# Minibinder variants against a Pseudomonas immunity protein

The target is immunity protein 42 of a polymorphic toxin system from Pseudomonas, or possibly one domain of it. Its binding site is made of strands and loops that mix hydrophobic and aromatic side chains with charged ones, many of them acidic.

Target sequence: MKYPELMISWLQTLLGKRLISINALFHVLASEKDSSPKEVSFIFDDAEVGKIYGGSDGATLCFSFKPLCSCDLGEYGMEDIFCISDEPLFSDVVGSRLASVKLLKSLTEEAVIGLFLSFDNKSNLCILNLGDELFVYDHLPESIVTDEQLSLISVR

The starting design is a helical minibinder of 75 residues: MQVKDPLARKYITEFVKKVIKILRNAEVSEFERELNKLRAEFRPIIEGEFPGPLAKLTLDEFEKIMQKLVAQALQ

Here is the predicted structure of the unmutated complex.
Amino acid sequence: MKYPELMISWLQTLLGKRLISINALFHVLASEKDSSPKEVSFIFDDAEVGKIYGGSDGATLCFSFKPLCSCDLGEYGMEDIFCISDEPLFSDVVGSRLASVKLLKSLTEEAVIGLFLSFDNKSNLCILNLGDELFVYDHLPESIVTDEQLSLISVR
Amino acid sequence: MQVKDPLARKYITEFVKKVIKILRNAEVSEFERELNKLRAEFRPIIEGEFPGPLAKLTLDEFEKIMQKLVAQALQ
């Protein structure tokens, strides 16, 4: 299991910062956008922009400072960037300050598979790699905690 | 040779998404290793889902697209 040093360093810089907007990369085929994002990018005030995405192992949550990038896939669609700040899952957290971050470590996968973000308005955002797609929740689903044997590790 | 079967096209689409994830996020030195893992994952799925001729056509189409995307990424 690789220790996510770069992601942890980035997350530490976000504590206390205000979430300004969220952009995400989605696959689109025949004008039909996938329901789950492929990559998610968070824009905080006074902080470097970073993105998270699912690792090729189907479990690890990966991080990069590389920007989101559209791609034309010809007959098989495209990947395009959407601002998702106004969607129901995100509208309560956009504009709020990040109060705490926990890494979600799976014993079953032996990897950090997600993040749990808590904001100063008591709203939360949970992002999990549960396969080839990122799943986003406003809470940490109890069934996933059990199935993955999750440990929550605070980022300071 | 074009793959017209809707299910076969769905499989190609899903794996092309995985190809692009690799090309976008992996180091260039890792491309061949990571793409070979995808080939090894894709082949048994396709051979299990489709009759021989359609399976072969589907595998050939995926390889063609992968090579095109790799060439574009290396520009």
């Amino acid at each position: 299991m690789k220790y996510p040093e770069l992601m942890i360093s980035w997350l530490q810089t976000l504590l206390g910062k205000r979430l300004i907007s969220i952009n995400a990369l989605f696959h689109v085929l025949a004008s039909e956008k996938d329901s789950s994002p492929k990559e998610v990018s968070f824009i905080f005030d006074d902080a470097e922009v970073g993105k998270i995405y699912g690792g090729s192992d189907g479990a690890t949550l990966c991080f990069s400072f590389k920007p989101l990038c559209s791609c034309d896939l010809g007959e098989y669609g495209m990947e395009d960037i959407f601002c998702i700040s106004d969607e129901p899952l995100f509208s309560d957290v956009v504009g709020s300050r990040l109060a705490s971050v926990k890494l979600l470590k799976s014993l079953t996968e032996e990897a950090v598979i997600g993040l749990f973000l808590s904001f100063d308005n008591k709203s939360n955002l949970c992002i999990l790699n549960l396969g080839d797609e990122l799943f986003v929740y406003d809470h940490l689903p109890e069934s996933i905690v059990t199935d993955e044997q999750l440990s929550l590790i605070s980022v300071r | 040779m074009q793959v017209k079967d809707p299910l076969a096209r769905k499989y190609i689409t899903e794996f092309v998404k995985k190809v692009i994830k690799i090309l976008r996020n992996a180091e260039v030195s890792e491309f061949e290793r990571e793409l070979n893992k995808l080939r090894a994952e894709f082949r048994p799925i396709i051979e299990g889902e489709f009759p021989g001729p359609l399976a072969k056509l589907t595998l050939d189409e995926f390889e063609k697209i992968m090579q095109k995307l790799v060439a574009q990424a290396l520009q």

The binder's first helix supplies most of the contacts, reaching target residues that include H27, E39, Y53, L73 and Y76. Its third helix also meets the target's L73 and Y76, and its second reaches S56.

Every structure and every effect on binding described here is computed, not measured. Each design is built from and compared with the current lead, the best design up to that point.

## M1S

What happens when serine replaces the methionine in the binder's N-terminal loop? Predicted binding is much stronger, and M1S becomes the current lead. Methionine has no lasting contact with the target, whereas serine makes a backbone hydrogen bond with the target's E75 and another hydrogen bond with Y76. A small polar residue seems to let the end of the chain settle against this target loop.

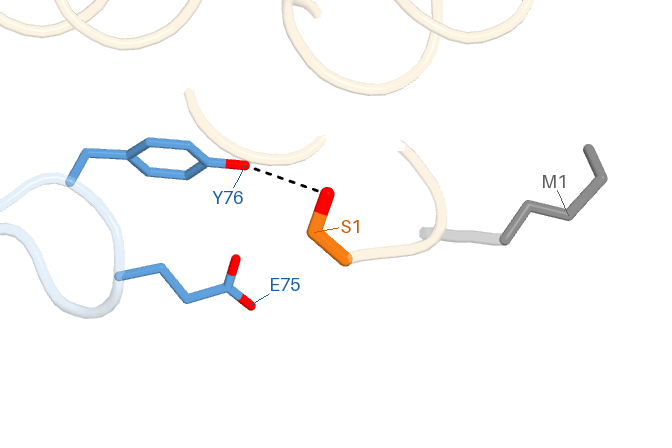
M1S beside target E75 and Y76, with the old binder laid onto the new pose, the old side chain gray, the new one orange and target residues blue. Dashes in these pictures mark polar contacts in a single prediction; the text counts only contacts that most of the models share.

## N25Y

How does tyrosine compare with asparagine at position 25 of the first helix? It underperforms in silico, so N25 stays. Both residues hydrogen-bond to the target's E39 and K51 and rest against Y53, and the ring also presses on E39 and K51. Elsewhere, binder R24 gains a salt bridge to E39, while binder S1 loses its backbone hydrogen bond with target E75. Accommodating the ring may shift the binder at a cost that the extra packing does not repay.

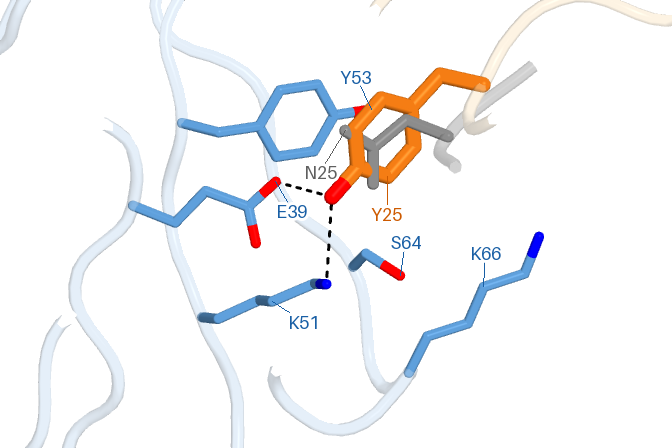
N25Y with target residues E39, K51, Y53, S64 and K66.

## I12V+T13K

What follows from pairing valine at position 12 with lysine at 13, both in the first helix? The modelled interface deteriorates sharply, and neither change is kept. In the current lead, I12 lies against the target's Y76, and T13 only grazes H27 and Y76. The variant cannot be placed reliably on the target, so its contacts are unknown. A shorter side chain might loosen the packing, or a long charged one might fit poorly, but this design alone cannot separate the two.

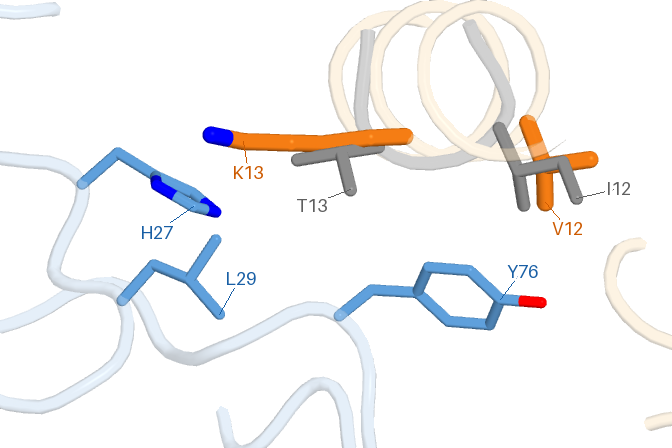
I12V+T13K with target residues H27, L29 and Y76.

## K17A

What if K17, in the first helix, is trimmed to alanine? The change is predicted to destabilize the complex greatly and is dropped. Lysine leans on the target's H27 and K38 and forms a salt bridge with D34, although its charge sits near the like charge of K38. Alanine keeps none of these contacts, and binder E61 also loses its packing against target Y76. Removing the repulsion apparently cannot compensate for leaving this patch uncovered.

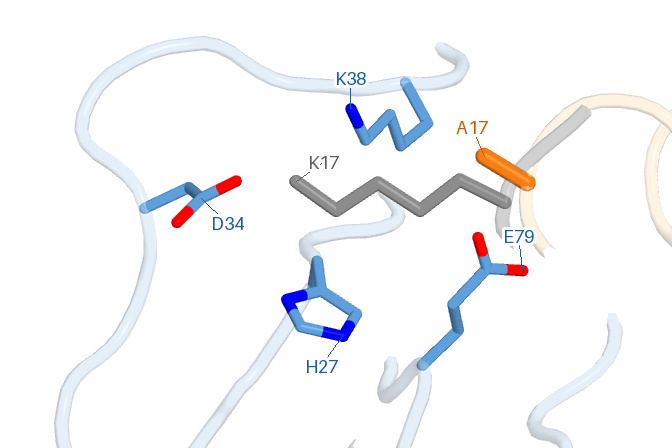
K17A with target residues H27, D34, K38 and E79.

## I65Q

How does glutamine fare in place of I65 in the third helix? The modelled interface improves, making M1S+I65Q the current lead. Although isoleucine touches the target's Y76 in the starting design, it has no consistent contact once M1S is present. Glutamine does lie against Y76. Its longer, flexible side chain may reach the ring more easily, with a polar tip that tolerates exposure to water.

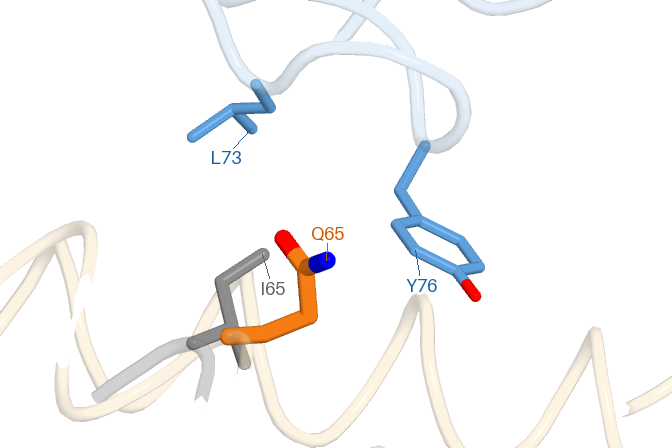
I65Q with target residues L73 and Y76.

## E34N

Does it matter if E34, in the second helix, becomes asparagine? Predicted binding is about the same, and E34 stays. The hydrogen bond to the target's S56 seen in the starting design is only a glancing contact in the current lead, and asparagine is similarly peripheral. With so little contact, the charge and length of this side chain seem to count for little.

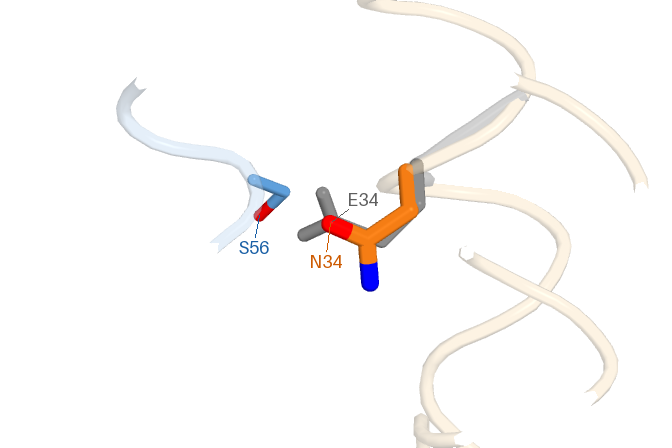
E34N with target residue S56.

## R9A+I12G

What is the effect of alanine at position 9 together with glycine at 12? Predicted binding is far weaker, so the pair is set aside. In the current lead, R9 forms a salt bridge with the target's E75 and I12 sits against Y76. The variant has no dependable modelled position. It lacks both of those side chains, and glycine may also destabilize the first helix, but the loss cannot be assigned to either change alone.

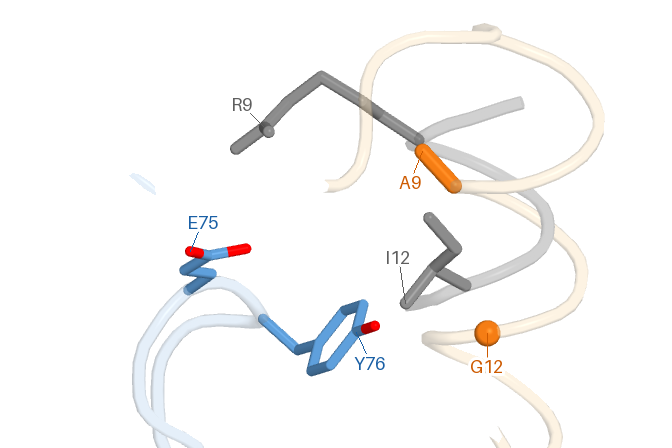
R9A+I12G with target residues E75 and Y76.

## N25F

What does phenylalanine do at binder position 25? It underperforms in silico by a wide margin, and N25 is retained. The ring contacts the target's E39, K51 and Y53 but cannot make asparagine's hydrogen bonds to the charged pair. Binder R24 gains a salt bridge to E39 while losing contact with target L25, and binder L69 parts from target L73.

Both aromatic replacements lose ground, which suggests that bulk is unwelcome here. Tyrosine keeps the hydrogen bonds and loses less, though against an earlier lead, so polarity probably matters too.

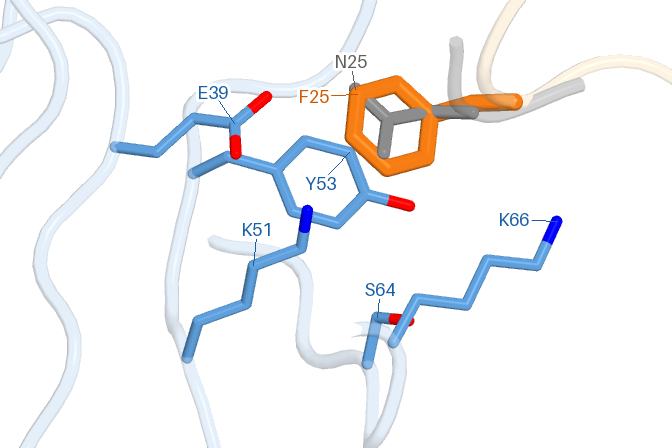
N25F with target residues E39, K51, Y53, S64 and K66.

## L69F

How does the complex respond to phenylalanine in place of L69 in the third helix? The modelled interface holds steady, and leucine stays. Either side chain rests on the target's L73, so the ring replaces one hydrophobic contact with another. Binder R24 loses its contact with target L25 at no evident net cost.

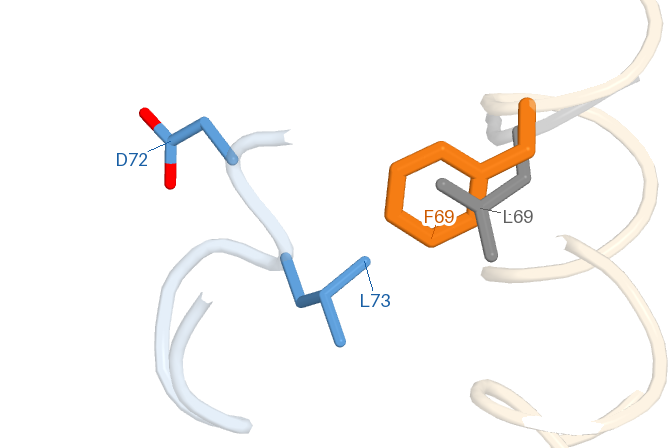
L69F with target residues D72 and L73.

## K17I+I20A

What comes of placing isoleucine at 17 and alanine at 20 in the first helix? The pair is predicted to stabilize the complex, and the current lead becomes M1S+K17I+I20A+I65Q. I17 gives up lysine's salt bridge to the target's D34, but it covers H27 and K38 without bringing a positive charge near K38. Meanwhile, I20's packing against target C71 gives way to alanine's faint contact with C71, L73 and E79.

Binder R24 also rearranges: it loses a hydrogen bond to the backbone of target C69 and settles against E39 in a salt bridge, near the like charge of K51. The contrast with K17A suggests that position 17 needs bulk more than charge, though neither change is tested alone.

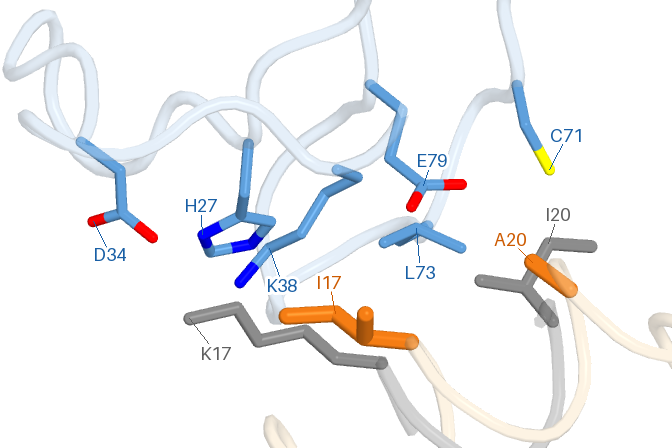
K17I+I20A with target residues H27, D34, K38, C71, L73 and E79.

## K21R

Is arginine any different from lysine at position 21 of the first helix? The two perform about equally in silico, so K21 remains. Lysine hydrogen-bonds to the backbone of the target's G54, while arginine lies against Y53. The positive charge is preserved, and one contact plausibly offsets the other.

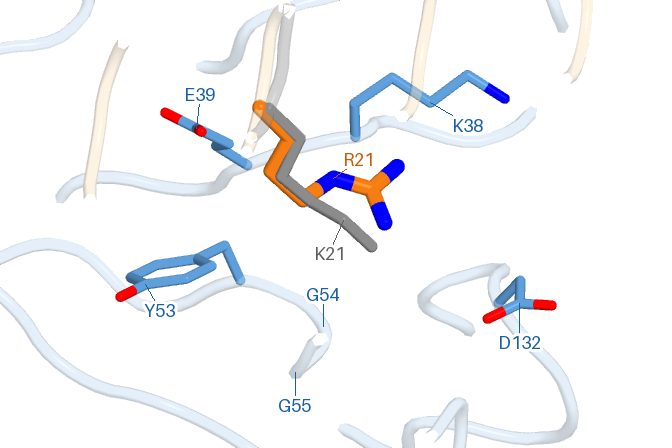
K21R with target residues K38, E39, Y53, G54, G55 and D132.

## R9M

What happens when methionine takes the place of binder R9? Predicted binding hardly moves, and the change is not carried forward. The salt bridge to the target's E75 disappears, leaving methionine just brushing E75 and Y76, while binder T13 gains contact with Y76. The salt bridge therefore looks dispensable in this lead. That casts suspicion on glycine in R9A+I12G, although methionine is not a direct test of alanine.

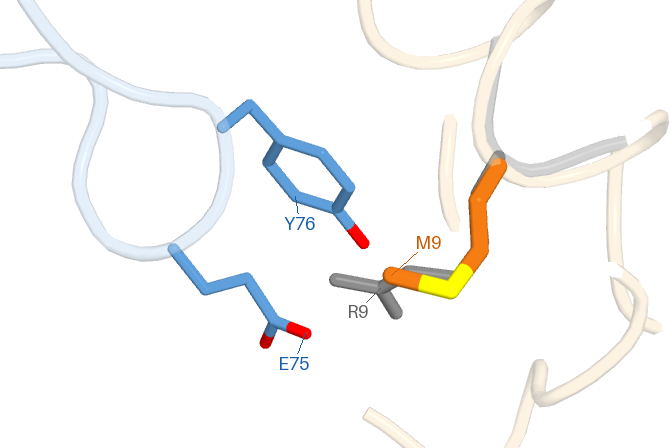
R9M with target residues E75 and Y76.

## A20V

How does valine compare with alanine at binder position 20? It is predicted neither to stabilize nor to destabilize the complex, so A20 stays. Valine turns faint contacts with the target's C71 and L73 into closer packing. Binder R24 gains backbone hydrogen bonds with target K66 and C69 and moves away from K51, but stops packing against E39, and binder N25 loses a backbone hydrogen bond with K66. These exchanges may cancel out.

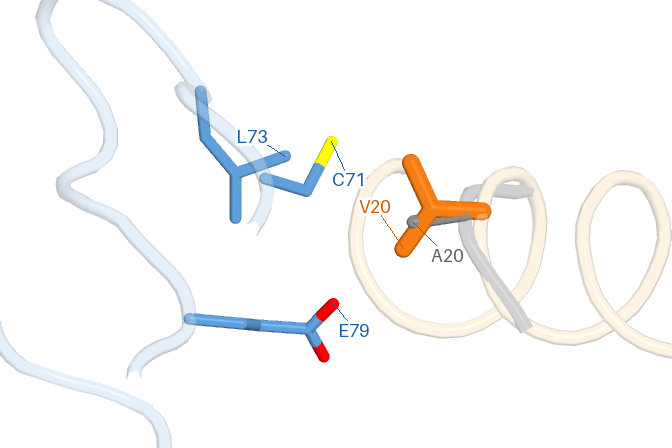
A20V with target residues C71, L73 and E79.

## I12V

What does valine at binder position 12 do by itself? The modelled interface is essentially as good as before, and I12 is kept. Valine is one carbon smaller but still reaches the target's Y76. This points to lysine, or to the combination, as the likelier problem in I12V+T13K, with the caution that the lead has changed since then.

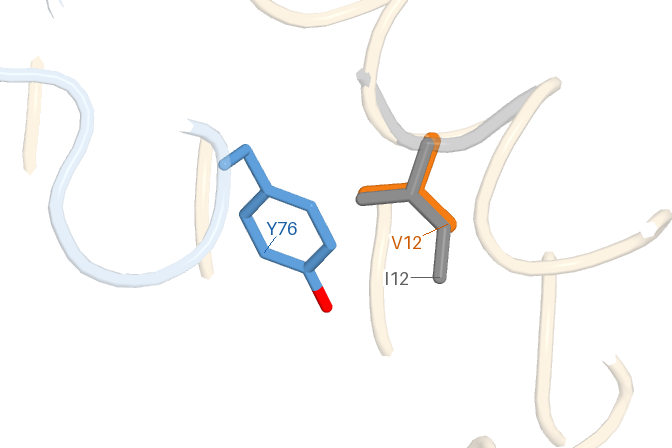
I12V with target residue Y76.

## V16L

What if V16, in the first helix, grows to leucine? Predicted binding stays level, and valine remains. Valine contacts the target's L73, whereas leucine contacts Y76. Binder R9, T13 and R24 also gain packing against target Y76, H27 and C69, respectively. The contacts do not explain why these additions bring no benefit.

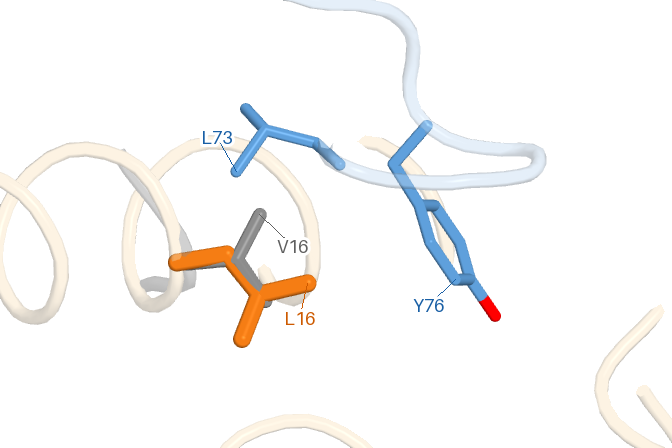
V16L with target residues L73 and Y76.

## T13I

How does isoleucine fare at binder position 13? It roughly matches the current lead in silico and is not adopted. Threonine skims the target's H27 and Y76, while isoleucine sits more closely against Y76. That ring already has several binder partners, so another may add little.

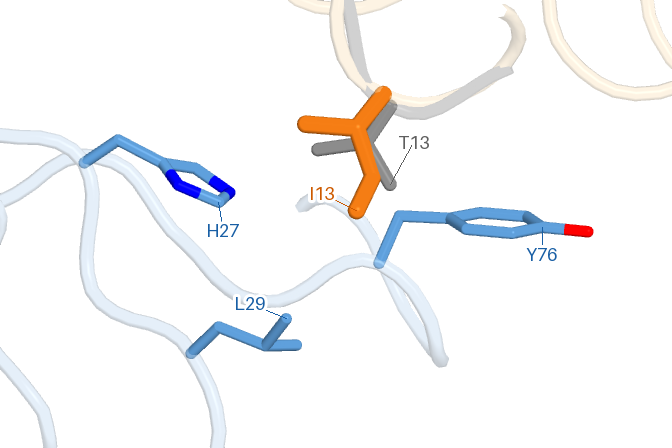
T13I with target residues H27, L29 and Y76.

## L69S

What results from replacing binder L69 with serine? There is no clear difference in predicted binding, and L69 stays. Leucine touches the target's L73, while the small polar serine has no persistent partner. Together with L69F, this suggests that the contact contributes little, perhaps because binder V16 also covers L73.

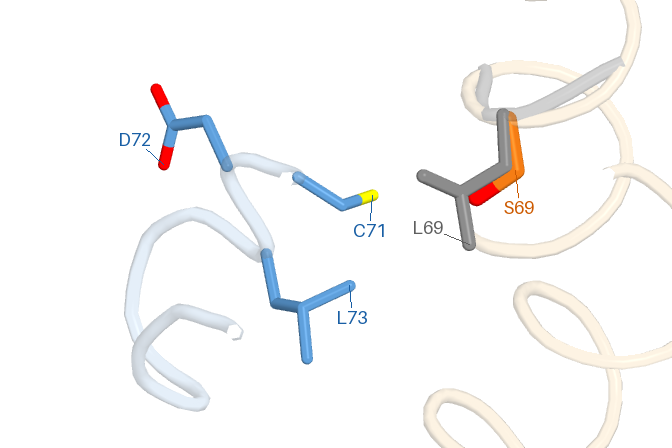
L69S with target residues C71, D72 and L73.

## M1S+K17I+I20A+I65Q

This combination is the best design overall. It far outperforms the starting design in silico, and its interface is modelled with confidence.

Final sequence: SQVKDPLARKYITEFVIKVAKILRNAEVSEFERELNKLRAEFRPIIEGEFPGPLAKLTLDEFEKQMQKLVAQALQ

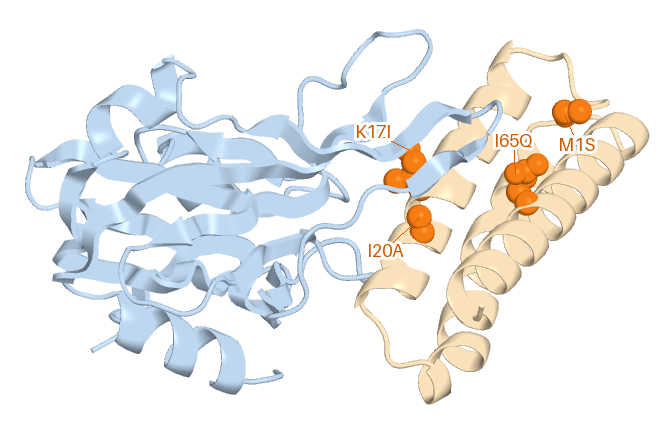
The whole final complex, with the target pale blue, the binder pale orange and the side chains that differ from the start as orange spheres.

## What this target wants from a binder

The predictions favor a first helix that carries most of the interface, supported by the N-terminus and third helix around the target's Y76. Serine at binder position 1, hydrogen-bonded to target E75 and Y76, gives the largest predicted gain, and glutamine at 65 adds to it. Aliphatic side chains at binder positions 12 and 16 cover the target's Y76 and L73.

Binder position 17 appears to need enough bulk to meet the target's H27 and K38, and isoleucine is favored there in combination with alanine at 20. Position 25 does best with compact, polar asparagine facing the target's E39 and K51. Binder K18 and R24 form modelled salt bridges, the former with target D132 and the latter with E39 and E79, but their importance is untested. Binder positions 9, 12, 13, 16, 20, 21, 34 and 69 tolerate the single changes tried without predicted gain.

The predictions disfavor aromatic rings at binder position 25, alanine at 17, and the pairs I12V+T13K and R9A+I12G on the stretch of helix facing the target's E75 and Y76.